# A nanobody against the archaeal transcription factor Pcc1

The starting design was a 113-residue nanobody (VHH) set against a strand and a helix of Pcc1.

Target sequence: MASCEARWVGERERAHALLSAIEADDPEMFTTELNELEDGQVELVVKVEGNSIPALQSTMDDLLACLAVAEASLDVIHD

Starting nanobody: DVQLVESGGGLVQPGGSLRLSCAASESISSSDYMAWYRQGPGEQRELVAVIVIEGFTVYADSVKGRFTISRDNAKNMVYLLMSNLRPEDTAVYYCNRYRGGPWGQGTQVTVSS

Predicted complex (target, then binder):
């Protein structure tokens, strides 16, 4: 069993949007935790496990792709 | 096109620290994920850490709390600060874009008393 932990720090609203994206994609493959930090920031922790290193990396690829798309959408400002 | 050269490895005692450096031959896009991997004797290469931007990082559970990945895009550098090193951290360490191209030669880290 291999495991990794992704940590993202940012604003609460962005963290909730990222969490929603993760849950919509594959809610059973990830364990999530949201921690309060200073100055209105939060830390989103996503834990990923795999039966093998290749399986873990495949799951991490999906997570990172999901988070990248979600974060890019949050950063888009029209005009 | 981008060549990545790892450096900073060496022999260190348990509990010690090292900072690995990864120099890129060209600018690294701010949207590229950069990563460190390692491969111990007789083992498969495994992911150690990933960085997208400051505040967005991934760590293998075996190194969380001990290793810190960072990047300096102005200098085209990626770093891995390793603290509280253990013998099981002994490996060749590689830098690459996350799921990137060809592997470099890596830099050897040996943790031994």
């Amino acid at each position: 069993m291999a495991s990794c932990e992704a940590r993202w720090v940012g604003e609460r609203e962005r963290a909730h949007a990222l969490l929603s994206a993760i849950e919509a994609d594959d809610p059973e493959m990830f364990t999530t935790e949201l921690n309060e930090l200073e100055d209105g920031q939060v830390e989103l922790v996503v834990k990923v496990e795999g039966n093998s290193i290749p399986a873990l990396q495949s799951t991490m690829d999906d997570l990172l792709a999901c988070l990248a798309v979600a974060e890019a959408s949050l950063d888009v400002i029209h005009d | 096109d981008v060549q990545l050269v790892e450096s900073g490895g060496g022999l260190v005692q348990p509990g010690g620290s090292l900072r690995l450096s990864c120099a890129a031959s060209e600018s690294i896009s701010s949207s590229d994920y950069m990563a460190w991997y390692r491969q111990g004797p007789g083992e498969q290469r495994e992911l150690v850490a990933v960085i997208v931007i400051e505040g967005f990082t991934v760590y293998a559970d075996s190194v969380k709390g001990r290793f810190t990945i960072s990047r300096d895009n102005a200098k085209n550098m990626v770093y891995l600060l390793m603290s509280n090193l253990r013998p099981e951290d002994t490996a060749v360490y590689y830098c690459n874009r996350y799921r990137g191209g060809p592997w470099g030669q890596g830099t050897q880290v040996t943790v031994s008393s």

Residues are numbered sequentially along each chain, without an antibody numbering scheme. All structures and outcomes here were computed, and none was measured in an experiment.

The nanobody's CDR2 ran along the target strand, with Gly55, Thr57 and Tyr59 making backbone hydrogen bonds to target Val9, Arg7 and Glu5, respectively. Between them, Phe56 and Val58 filled the hydrophobic space between strand and helix. Framework Asp61 hydrogen-bonded to target Ser3, and framework Lys64 formed a salt bridge with target Glu5. On the helix, Tyr33 of CDR1 met target Leu64, while Tyr98 and Arg99 of CDR3 engaged target Asp61.

Every mutation below is in the nanobody. Each mutant was built on, and compared with, the best design so far, called the template.

## Tyr98Gln

The bottom line on Tyr98Gln was poorer predicted binding. In CDR3, Tyr98 had hydrogen-bonded to target Asp61 and rested against both it and target Leu64. The mutant could not be placed reliably, suggesting that a flexible amide was no substitute for a rigid ring bearing a hydroxyl.

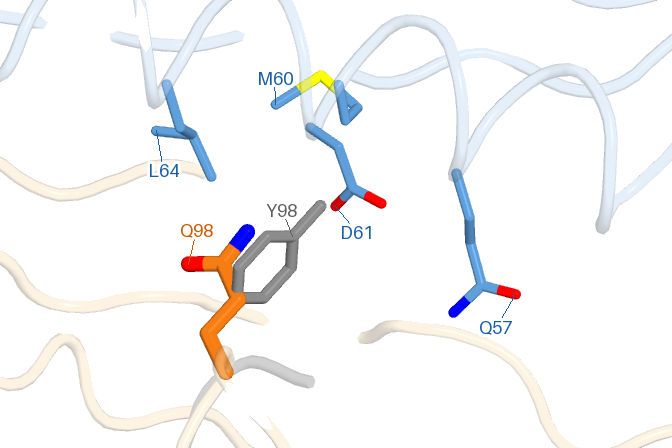
Tyr98Gln laid onto the template's pose, with the old side chain gray, the new one orange and target Gln57, Met60, Asp61 and Leu64 blue. Only one of the repeated predictions is pictured each time, with dashes for its possible hydrogen bonds; some don't hold up in repeat predictions, and the text doesn't count them.

## Tyr59Ile

Predicted affinity for the Tyr59Ile mutant went up. This CDR2 position kept its backbone hydrogen bond to target Glu5, and neighboring Val58 gained contact with target Cys4. Isoleucine favors strand conformations, so it may have steadied the pairing. This mutant became the template.

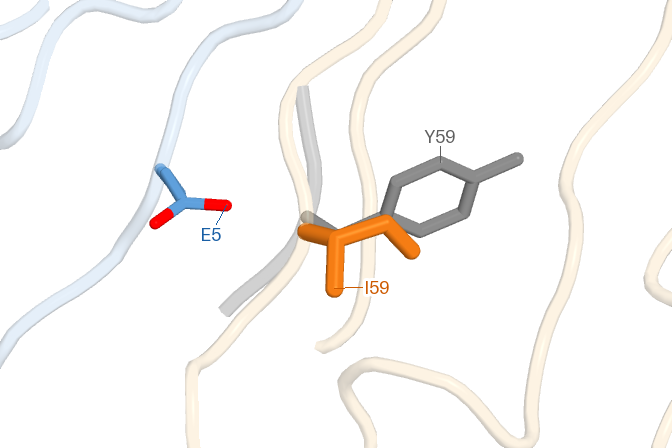
Tyr59Ile beside target Glu5.

## Phe56Leu, Ile59Val and Tyr98Phe

Binding-wise, the mutant combining Phe56Leu, Ile59Val and Tyr98Phe was predicted to be impaired. Phe56 had nestled against target Trp8, Leu64 and Leu67, and Tyr98 in this template hydrogen-bonded to target Asp61 and the backbone of target Gln57. With smaller CDR2 side chains and the hydroxyl gone, no dependable pose emerged. The three effects could not be separated here.

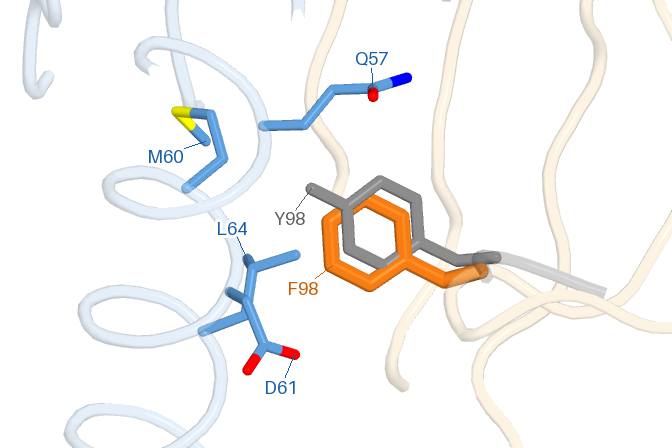
Tyr98Phe with target Gln57, Met60, Asp61 and Leu64.

## Gly101Glu

The Gly101Glu mutant's modelled engagement with the target remained about steady. Neither residue at this CDR3 position touched the target consistently, so the new charge apparently had no partner there. Phe56 lost its contact with target Leu64, and the template was kept.

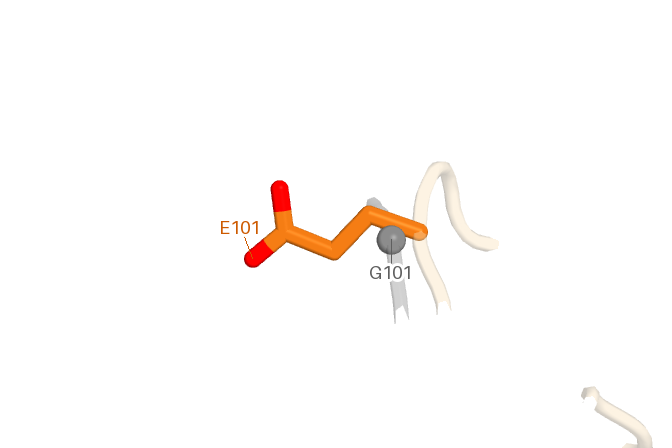
Gly101Glu, with no target residue close enough to draw.

## Tyr98Phe

For Tyr98Phe alone, the bottom line was weaker predicted binding. Phenylalanine kept the ring but lacked the hydroxyl available to bond with target Gln57 and Asp61, and the pose became uncertain. Hydrophobic contact alone therefore seemed insufficient at this position.

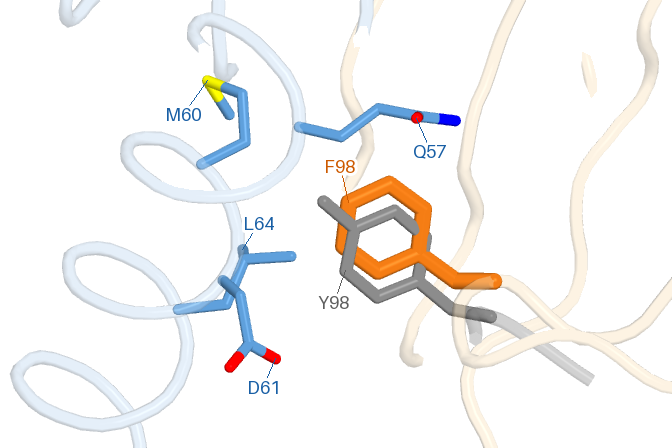
Tyr98Phe among target Gln57, Met60, Asp61 and Leu64.

## Gly55Arg

Predicted affinity went down with Gly55Arg. This CDR2 residue kept its backbone bond to target Val9 and now also leaned against it. Phe56 gained contact with target Ala6, while Arg99 lost its close fit against target Asp61. These mixed changes did not clearly explain the decline.

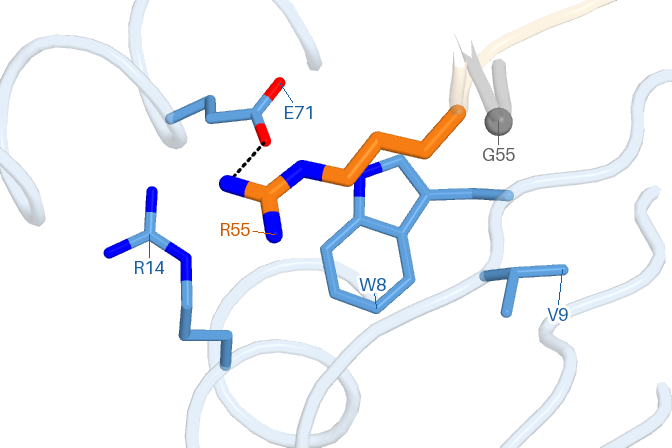
Gly55Arg near target Trp8, Val9, Arg14 and Glu71.

## Val58Glu

In binding terms, Val58Glu was predicted to be severely damaging. Val58 of CDR2 had sat against target Cys4, Ala6 and Met60, and the mutant had no reliable placement. Burying a carboxylate among those nonpolar side chains would probably cost hydration with little in return.

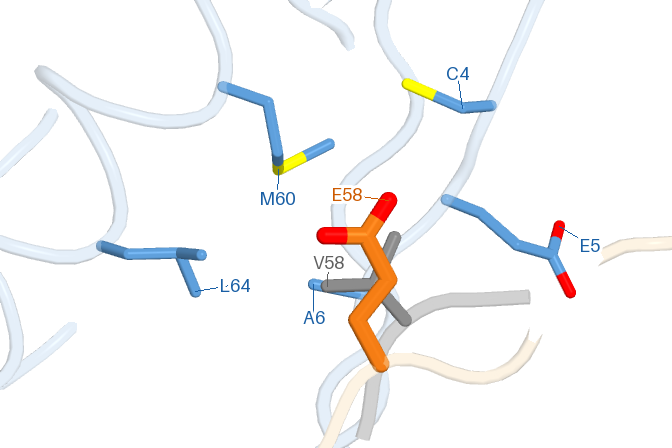
Val58Glu with target Cys4, Glu5, Ala6, Met60 and Leu64.

## Phe56Ile, Thr57Leu and Arg99Lys

With Phe56Ile, Thr57Leu and Arg99Lys together, modelled engagement faded sharply. The mutations removed the ring beside target Trp8, altered the residue paired with target Arg7 and shortened the side chain that formed a salt bridge with target Asp61. No clear pose remained. Losing the ring was a plausible cause, but it was not tested alone.

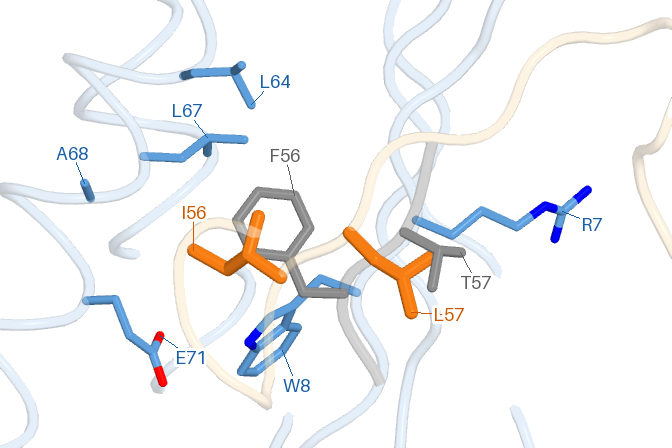
Phe56Ile and Thr57Leu with target Arg7, Trp8, Leu64, Leu67, Ala68 and Glu71.

## Gly55Pro

The verdict on Gly55Pro was poorer predicted binding. Gly55 had paired with the backbone of target Val9, whereas the mutant could not be positioned with any certainty. Proline has no backbone NH and restricts the chain's shape, either of which could have disrupted that pairing.

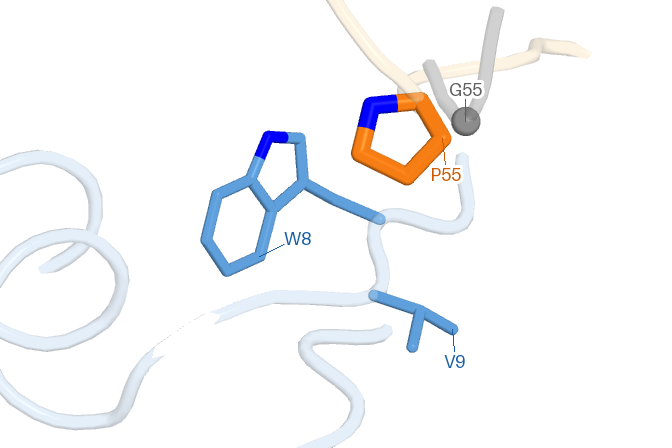
Gly55Pro beside target Trp8 and Val9.

## Gly55Asn

Predicted affinity rose with Gly55Asn. Asparagine preserved the backbone pairing with target Val9, rested against that residue and added a side-chain hydrogen bond to its backbone. A short amide that tolerates glycine-like turn conformations may have suited this spot better than long arginine or rigid proline. The mutation was carried forward with Tyr59Ile as the new template.

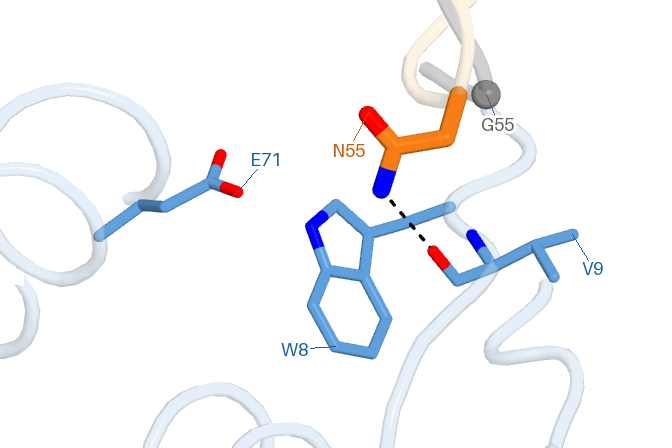
Gly55Asn with target Trp8, Val9 and Glu71.

## Tyr98Asn

As for binding, the Tyr98Asn mutant was predicted to be impaired. Tyrosine's contacts with target Gln57, Asp61 and Leu64 disappeared, and asparagine made no lasting ones, probably because it was too short. Arg99 came to rest against target Gln57 but did not make up the loss.

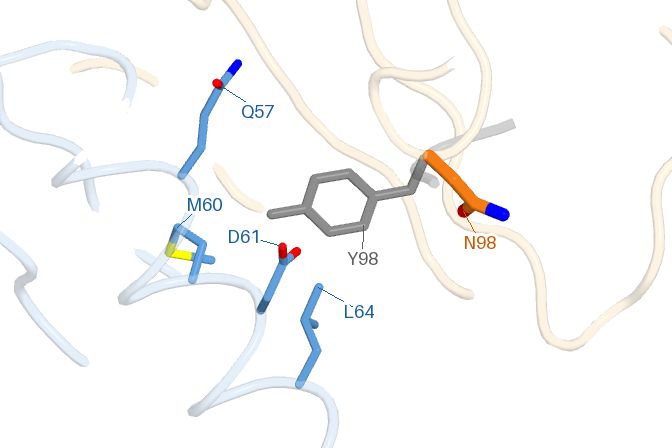
Tyr98Asn near target Gln57, Met60, Asp61 and Leu64.

## Tyr33Trp, Val52Leu and Tyr98Gln

Modelled engagement fell steeply with Tyr33Trp, Val52Leu and Tyr98Gln. Tyr33 of CDR1 had lain against target Leu64 and Ala68, and Val52 of CDR2 had only grazed target Leu64. The mutant lacked a trustworthy pose. Larger side chains may have crowded the helix, although Tyr98Gln had already been harmful alone.

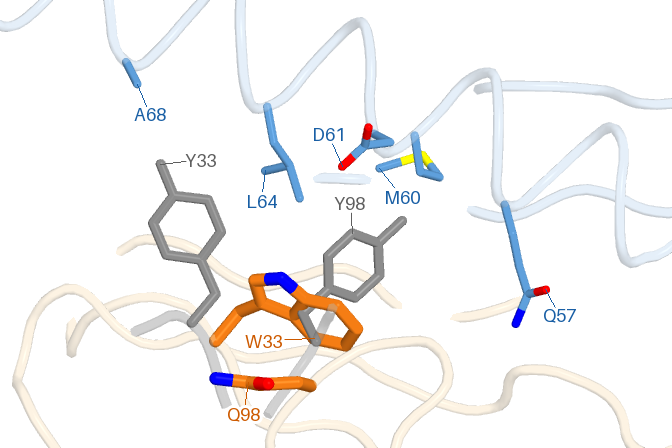
Tyr98Gln and Tyr33Trp with target Gln57, Met60, Asp61, Leu64 and Ala68.

## Tyr33Arg, Val58Asn and Tyr98Phe

The bottom line on Tyr33Arg, Val58Asn and Tyr98Phe was much poorer predicted binding, with no settled pose. The first two put charged or polar groups where Tyr33 and Val58 had covered hydrophobic target residues, including Leu64 and Met60. The third removed the hydroxyl again. Any of them could have contributed.

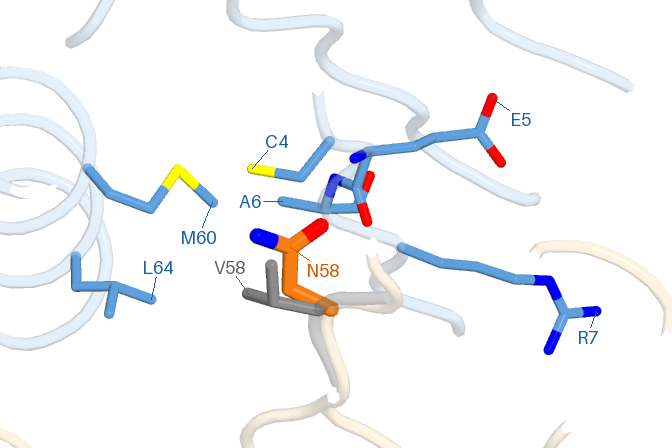
Val58Asn laid onto the template's pose, with target Cys4, Glu5, Ala6, Arg7, Met60 and Leu64.

## Ile53Leu

Predicted affinity dropped greatly with Ile53Leu. Both residues at this CDR2 position only brushed target Glu71. Meanwhile, Tyr33 gained a hydrogen bond to the backbone of target Leu64, and Phe56 gained contact with target Ala6. The contacts did not explain so large a loss.

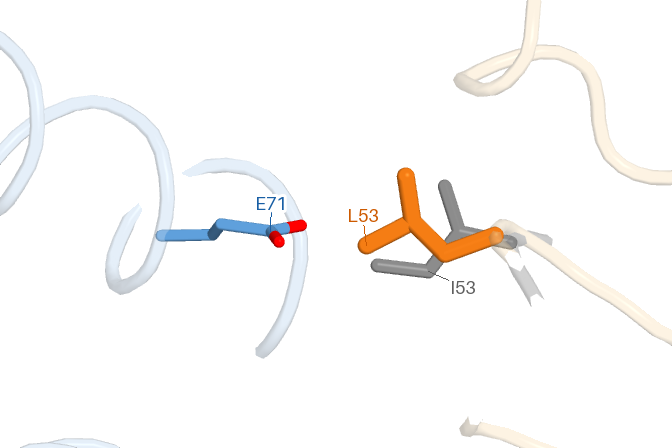
Ile53Leu near target Glu71.

## Asn55Trp, Phe56Ile and Thr57Gln

Binding was predicted to be badly impaired by Asn55Trp, Phe56Ile and Thr57Gln. These consecutive CDR2 residues had paired with target Val9 and Arg7 and contacted target Trp8, Leu64 and Leu67. The mutant had no reliable pose. Added bulk at the loop and loss of the Phe56 ring were both plausible causes.

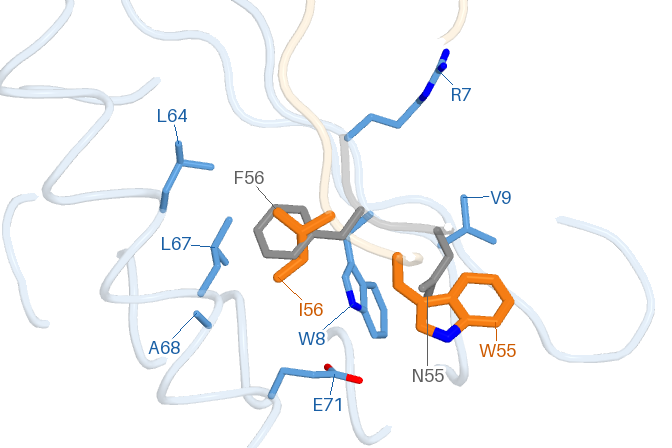
Phe56Ile and Asn55Trp with target Arg7, Trp8, Val9, Leu64, Leu67, Ala68 and Glu71.

## Ile53Arg, Arg99Gly and Gly101Glu

Modelled engagement intensified greatly with Ile53Arg, Arg99Gly and Gly101Glu. In CDR2, Arg53 turned a glancing contact with target Glu71 into a salt bridge. In CDR3, Arg99 had only skimmed target Asp61 in this template, and neither Gly99 nor Glu101 made steady contact. Asn55 lost its extra hydrogen bond to target Val9.

The salt bridge was the most plausible source of the gain, since Gly101Glu had been neutral on an earlier template, but neither Ile53Arg nor Arg99Gly was tested alone. All three were kept.

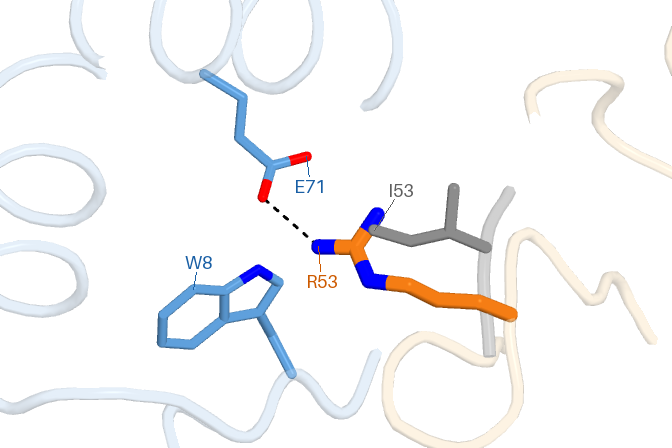
Ile53Arg with target Trp8 and Glu71.

## The final design

That last mutant was the best overall, with a well-defined modelled interface and far better predicted binding than the start. It carried Ile53Arg, Gly55Asn, Tyr59Ile, Arg99Gly and Gly101Glu.

Final nanobody: DVQLVESGGGLVQPGGSLRLSCAASESISSSDYMAWYRQGPGEQRELVAVIVRENFTVIADSVKGRFTISRDNAKNMVYLLMSNLRPEDTAVYYCNRYGGEPWGQGTQVTVSS

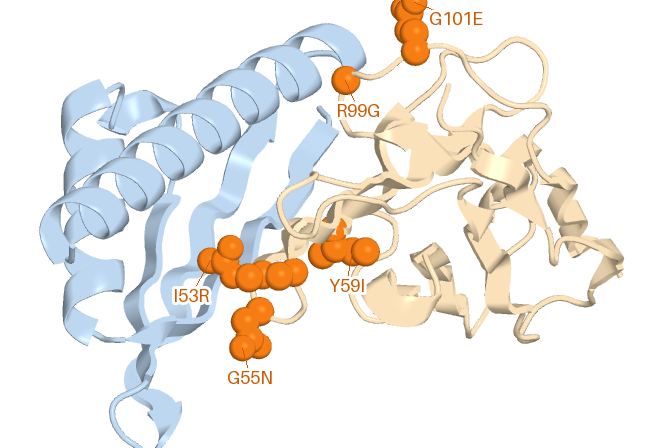
The final complex, with the target pale blue, the nanobody pale orange and side chains that differ from the start shown as orange spheres.

## What Pcc1 wants from a binder

The predictions favored a CDR2 that paired with the target strand through nanobody positions 55, 57 and 59, with asparagine preferred at 55 and isoleucine at 59. Between strand and helix they favored hydrophobic side chains: Val58 against target Cys4, Ala6 and Met60, and Phe56 against target Trp8, Leu64 and Leu67. Phe56, like Tyr33 beside target Leu64, was changed only in combinations, so its importance was less certain.

On the helix, they favored tyrosine at nanobody position 98, offering both a ring for target Leu64 and a hydroxyl for target Asp61. Arginine at 53, facing target Glu71, was probably helpful, while positions 99 and 101 needed no steady contact. Nanobody Asp61 and Lys64 held target Ser3 and Glu5 in both the starting and final designs but were never varied.

The predictions argued against a negative charge at nanobody position 58, proline or arginine at 55, leucine at 53, and every replacement tried for Tyr98.